Tuning a minibinder against a DUF5626 protein

The target is a DUF5626 domain-containing protein from Levilactobacillus brevis, possibly one domain of it. Its site consists mainly of beta strands, which the 71-residue binder meets with two of its own.

Target sequence: MAHSSALSWSASYTIVTSGNKIKNVSNIKVSTRLGAITKKYMVKDSASKVTLHLTRSIGAVKYQAALSAHMQKGKLYVTFT

Starting binder: MSGSVTFPFDEKTLEKINKFIAKEQGEEPPKPANPDEKVYKLKIIAPPGGSKEDQKKAIAAQIEAQAKAEE

Here is the predicted structure of the unmutated complex.
């Protein structure tokens, strides 16, 4: 089985915040070394949280992932799943 | 199954990451449009599978490299 880097993928986006509120999300980019990104969409979970959802297909196999950003108490928390 | 890694970013570290990511993507470093606003660029390079500990190590290494590259 091939190691790590061939299965790597990346996601990025830009957030504008004011206090604990997310005002804007832009520059959404997703890439993968193998396969293709077959679905990507941003969800505003709350005024303070957004989540980028994506599906990556490698052959017939689909992989789902999410990258969330959450403002709490003036700090940005990032969750990858 | 999926796993999650949550880590807080302080403003100074995020600022360094903003510059690194913008430069890597061939973009201008972000500037807030208003004085009460902040701009954060986020980029996660997902390692293939692995434990939560492996993902934490990979993310920490990315942050350190991004901050170091902008000095």
């Amino acid at each position: 089985m091939a190691h790590s880097s061939a299965l790597s993928w990346s996601a990025s986006y830009t957030i504008v915040t004011s206090g604990n509120k997310i005002k804007n999300v832009s520059n959404i980019k997703v890439s993968t070394r193998l396969g293709a990104i077959t679905k990507k969409y941003m969800v505003k979970d709350s005024a303070s949280k957004v989540t980028l959802h994506l599906t990556r297909s490698i052959g017939a196999v689909k992989y789902q992932a999410a990258l969330s950003a959450h403002m709490q108490k003036g700090k940005l928390y990032v969750t990858f799943t | 199954m999926s796993g999650s890694v949550t880590f807080p970013f302080d403003e100074k570290t995020l600022e360094k990451i903003n510059k690194f990511i913008a430069k890597e993507q061939g973009e201008e470093p972000p500037k807030p449009a208003n004085p009460d606003e902040k701009v954060y660029k986020l980029k996660i390079i997902a390692p293939p599978g692995g434990s939560k500990e492996d993902q934490k190590k990979a993310i920490a290494a990315q942050i350190e490299a991004q901050a170091k590259a902008e000095e």

Every structure and effect on binding here is a computer prediction, not a measurement. Each variant is compared with the parent, the best design so far. Mutated residues belong to the binder, and the residues they touch belong to the target.

1. Q: Val39, in the second strand, grazes Thr14, Ile15 and Val16. Can V39L out-bind the parent? A: No, it is predicted to fall short. Leu39 sits more closely against Thr14 and Val16, but leucine favors strands less than valine does, which may outweigh that gain.

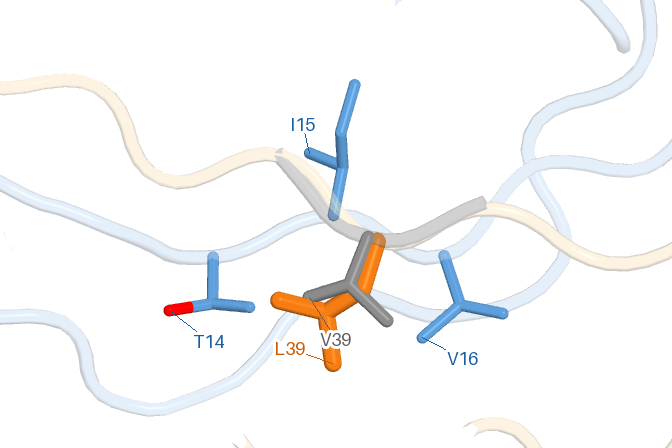
V39L near target Thr14, Ile15 and Val16, with the old side chain gray, the new orange and the target blue. Dashes in these pictures mark polar contacts in a single prediction; the description keeps to bonds found in a majority of the models.

2. Q: Ser4 lies loosely by Thr79 to Thr81, Phe9 rests on Val78, Tyr40 covers Thr17 and Leu76, and Lys41 hydrogen-bonds to Thr14. How do S4A, F9Y, Y40R and K41E alter the interaction? A: It is predicted to be greatly diminished, with no reliable placement of the binder. Added polarity near Leu76 and Val78 may be responsible.

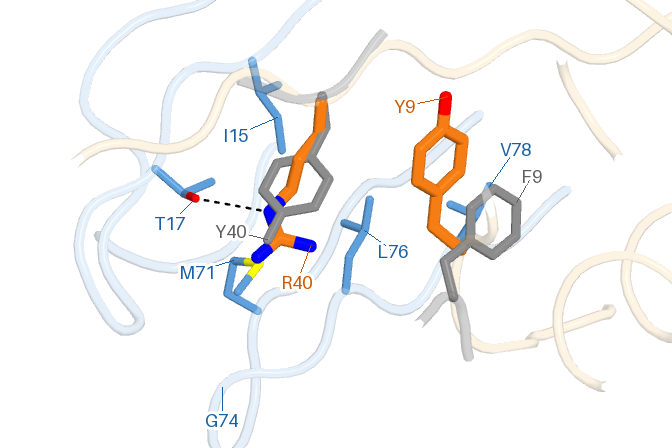
Y40R and F9Y with target Ile15, Thr17, Leu76 and Val78.

3. Q: Ser4 and Val39 make light contact, Leu42 lies against Tyr13 and Val78, and Ala46 meets Trp9. Is the S4D, V39L, L42A, A46V variant predicted to be the better binder? A: No, far worse, and its position is uncertain. Alanine at 42 could leave a hydrophobic cavity, though V39L already hurts alone.

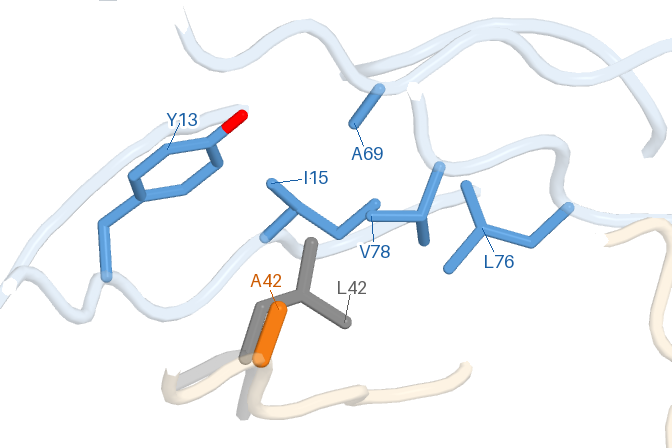
L42A with target Tyr13, Leu76 and Val78.

4. Q: Phe7 rests on Val78, Glu11 has no steady partner, Lys38 pairs its backbone with Thr17, and Ala46 meets Trp9. Can the F7N, E11R, K38M, A46G variant out-bind the parent? A: No, it is predicted to fall far short. Asn7 loses the backbone bond and packing with Val78, while Gly46 keeps only its backbone bond to Trp9. Lost nonpolar contact is a plausible cause.

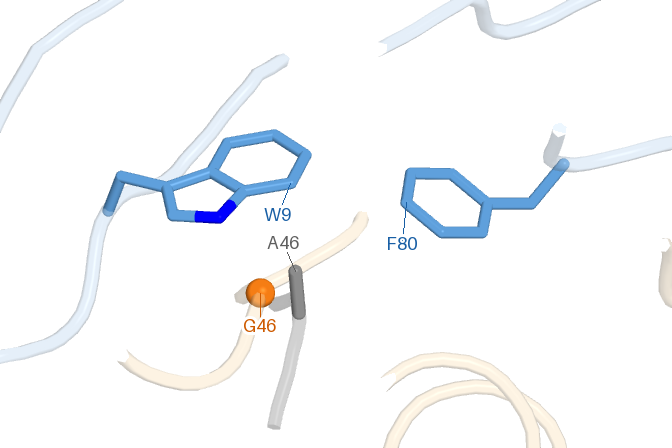
A46G with target Trp9 and Phe80.

5. Q: Phe7 and Leu42 share Val78, Glu27 forms a salt bridge with Lys29, and Gln55 brushes Phe80. What do F7E, E27K, L42I and Q55N do to the interaction? A: They greatly diminish it in the prediction. The binder shifts, Glu7 leaves Val78 and the salt bridge disappears. Ile42 touches many hydrophobic residues, apparently without compensating.

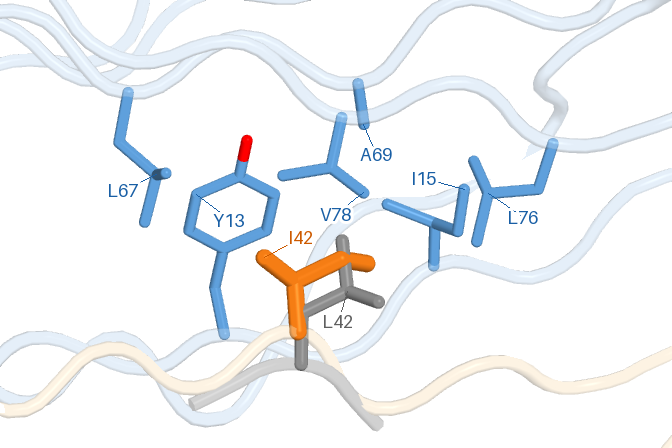
L42I with target Tyr13, Ile15, Leu67, Ala69, Leu76 and Val78.

6. Q: Phe9 pairs its backbone with Leu76, while Tyr40, Lys41 and Leu42 contact Thr17, Thr14 and Tyr13, respectively. Is the F9D, Y40W, K41A, L42R variant predicted to bind better? A: No, much worse. The binder moves and Asp9 loses steady contact, although Trp40 reaches Met71 and Lys75. Arg42 puts a charge against Leu76 and Val78, probably at a cost.

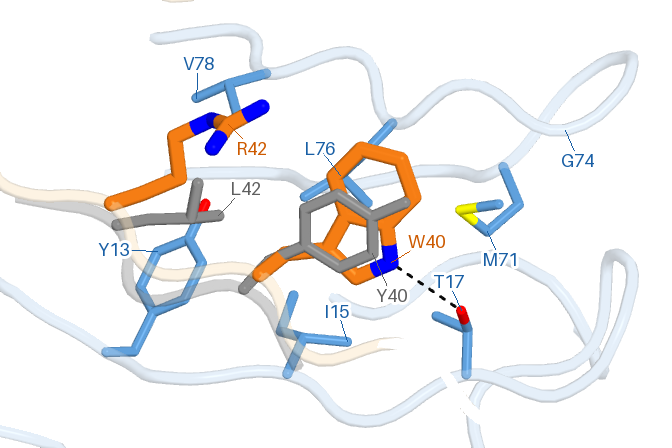
Y40W and L42R with target Tyr13, Ile15, Thr17, Met71, Leu76 and Val78.

7. Q: Ser4, in a loop, skims Thr79, Phe80 and Thr81. Can S4R out-bind the parent? A: No, predicted binding is weaker. Arg4 settles against Thr79, and the contacts do not explain the decline.

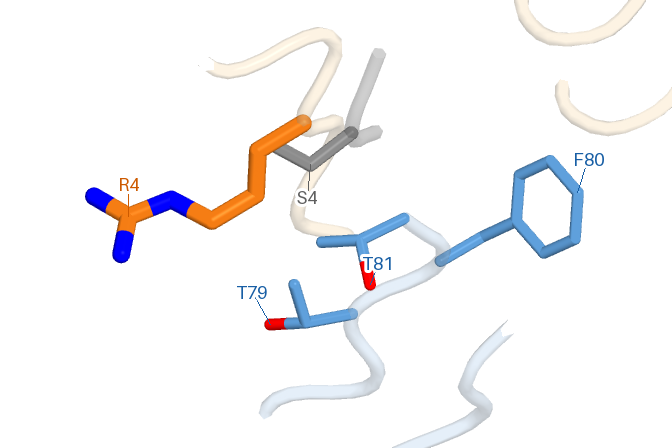
S4R with target Thr79, Phe80 and Thr81.

8. Q: Phe7 and Leu42 touch Val78, while Glu11 and Pro47 have no steady partners. How do F7M, E11I, L42F and P47G alter the interaction? A: It is predicted to be much diminished, and no dependable complex emerges. A ring at 42 may crowd the interface, but its effect is not isolated.

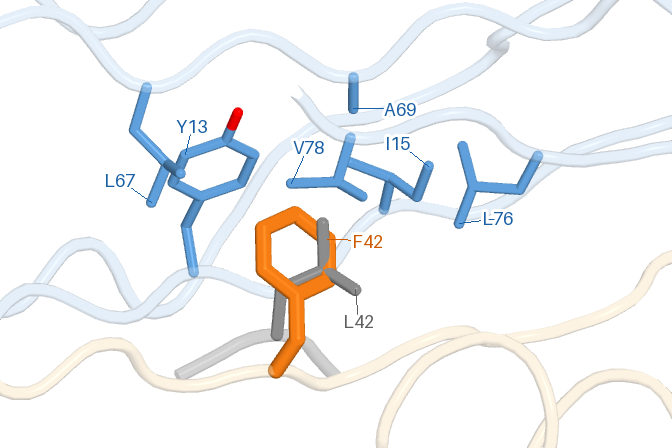
L42F with target Tyr13, Leu67, Leu76 and Val78.

9. Q: Gln25, in the first helix, hydrogen-bonds to Ser12 and leans on Lys29. Is Q25M predicted to be the better binder? A: No, predicted worse. Met25 cannot make that bond and finds no steady partner. Binder Tyr40 also loses Leu76, and new contacts elsewhere seem not to make up the difference.

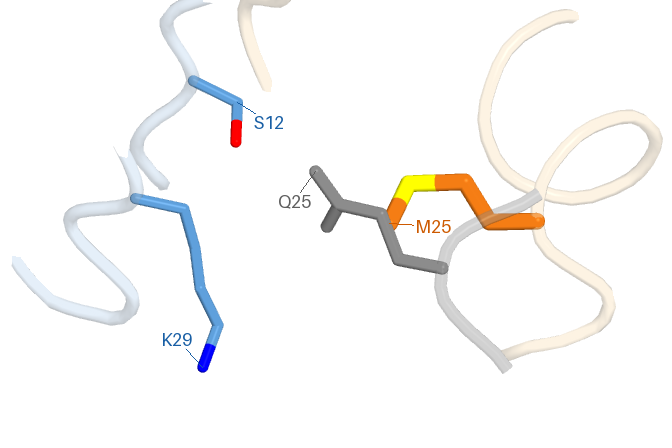
Q25M with target Ser12 and Lys29.

10. Q: Ser4 makes light contact, Phe7 and Leu42 touch Val78, and Ile44 rests on Leu67. Can the S4M, F7M, L42A, I44R variant out-bind the parent? A: No, it is predicted to fall far short, with no trustworthy binding arrangement. Shrinking residue 42 and charging residue 44 probably disrupt the hydrophobic contact.

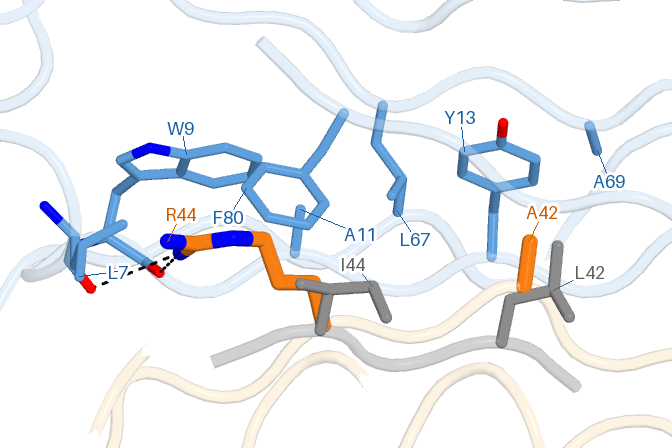
I44R and L42A with target Trp9, Tyr13, Leu67 and Phe80.

11. Q: Phe9, in the first strand, pairs its backbone with Leu76 and rests on Val78. How does F9L alter the interaction? A: The predicted interaction is enhanced, and this variant becomes the parent. Leu9 keeps both contacts, while binder Ser4 and Val5 settle against Thr81 and Phe80. The smaller hydrophobic side chain may seat the strand better, even though binder Gln25, Glu27 and Lys41 lose polar bonds.

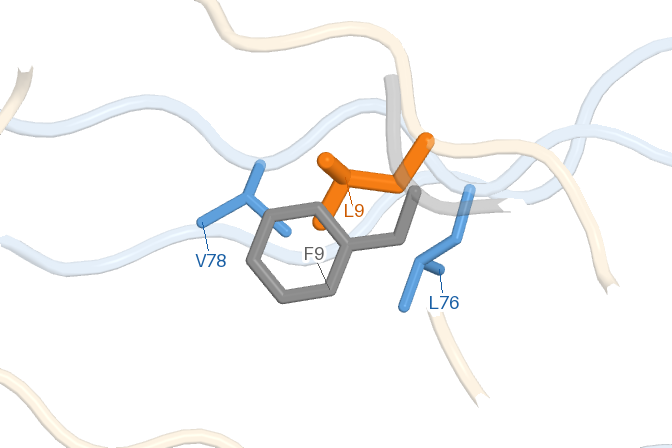
F9L with target Leu76 and Val78.

12. Q: Val5 meets Phe80 through both backbone and side chain. Is V5I predicted to bind better? A: No, comparably, so the parent stays. Ile5 keeps both contacts, as expected of a similar branched residue.

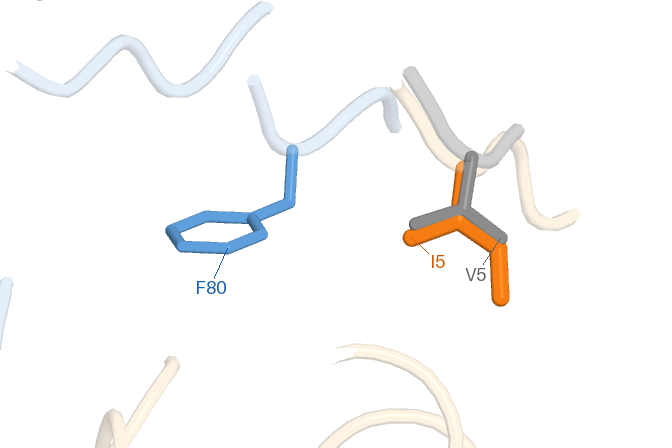
V5I with target Phe80.

13. Q: Loop residue Gly3 grazes Thr81. Can G3N out-bind the parent? A: No, it ties in the prediction and is not kept. Asn3 only brushes Phe80 and Thr81, probably too lightly to matter.

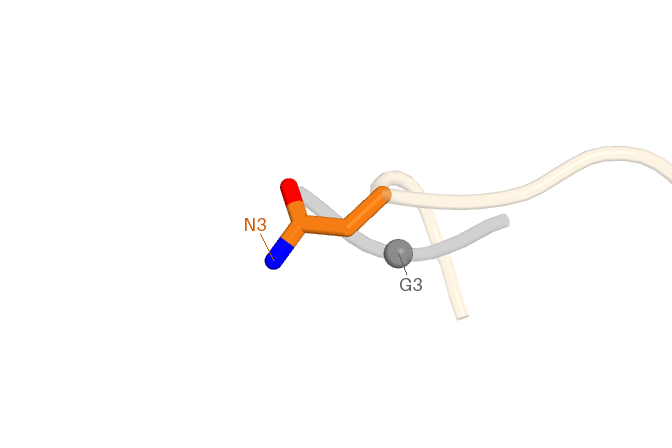
G3N, with no target residue close enough to draw.

14. Q: Loop residue Pro48 lies against the target's Ser4, Leu7 and Ser8. How does P48G alter the interaction? A: It leaves the predicted interaction about the same and is set aside. Gly48 makes only faint contacts, suggesting that the proline ring contributes little.

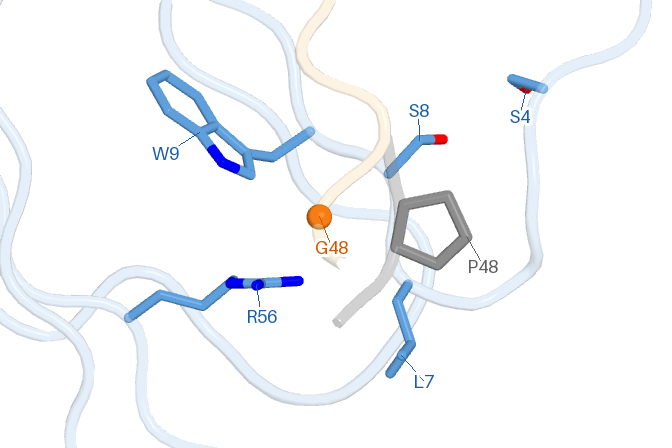
P48G with target Ser4, Leu7, Ser8, Trp9 and Arg56.

15. Q: Val5 meets Phe80, Phe7 pairs its backbone with Val78, Pro48 touches the target's Leu7 loop, and Lys56, in the second helix, grazes Phe80. Is the V5I, F7I, P48G, K56Q variant predicted to bind better? A: Yes, and all four mutations enter the parent. Ile5 and Ile7 keep the backbone bonds, Gln56 rests on Phe80, and binder Pro47 gains a backbone bond to Ser8 as Gly48 loosens its contacts. V5I and P48G each tie alone, so the gain likely comes from F7I, K56Q or the combination.

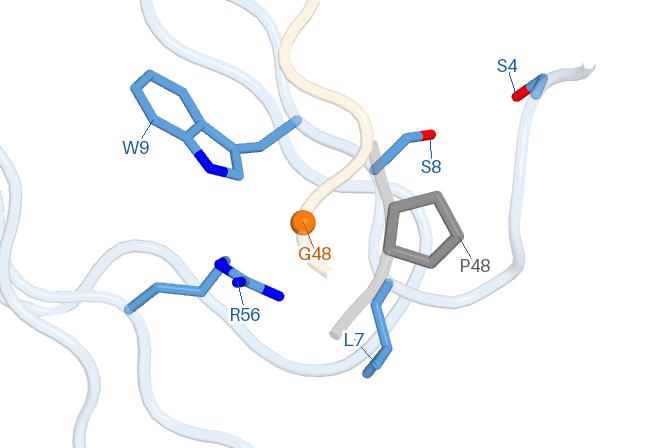
P48G in this variant, with target Ser4, Leu7, Ser8, Trp9 and Arg56.

16. Q: Gly3 and Ser4 lie by Thr81, Asp10 brushes Lys75, and Leu42 contacts Tyr13, Leu76 and Val78. Can the G3I, S4Y, D10E, L42F variant out-bind the parent? A: No, it is predicted to fall far short. Tyr4 lies on Thr79, and Phe42 trades Leu76 for Leu67 and Ala69. Binder Ile44 loses Trp9 and Pro47 loses its bond to Ser8, perhaps because the larger ring disturbs the strand.

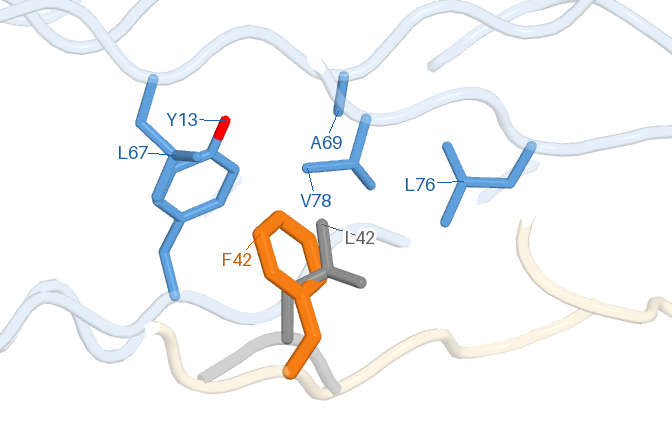
L42F with target Tyr13, Leu67, Ala69, Leu76 and Val78.

The best design is variant 15, carrying V5I, F7I, F9L, P48G and K56Q. It is predicted to bind far better than the start, with a confidently modelled interface.

Final binder: MSGSITIPLDEKTLEKINKFIAKEQGEEPPKPANPDEKVYKLKIIAPGGGSKEDQQKAIAAQIEAQAKAEE

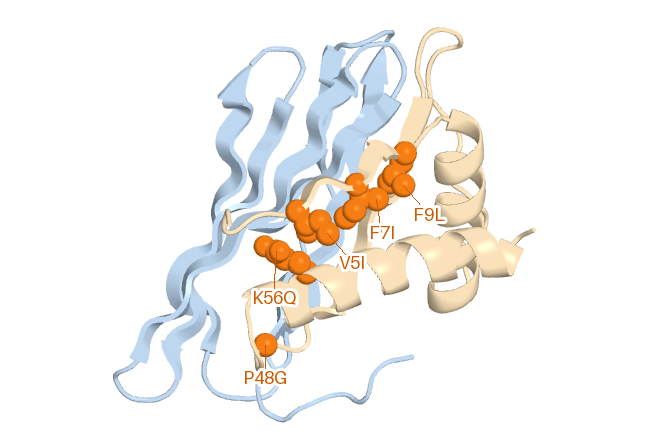
The final complex, with the target pale blue, the binder pale orange and changed side chains as orange spheres.

The predictions favor two strands paired to the target's backbone. Binder Ile5, Ile7 and Leu9 bond to target Phe80, Val78 and Leu76. Binder Lys38, Tyr40, Leu42, Ile44 and Ala46 bond to target Thr17, Ile15, Tyr13, Ala11 and Trp9.

The favored side chains are medium-sized and aliphatic at binder positions 5, 7, 9, 42 and 44, with tyrosine at 40, alanine at 46 and glutamine at 56. Single mutations support leucine at 9, valine over leucine at 39, serine over arginine at 4 and glutamine over methionine at 25, while 3 and 48 appear tolerant. The predictions argue against polar or charged residues at 7, 9 and 44, and against replacing Leu42, although that evidence comes entirely from variants with several mutations.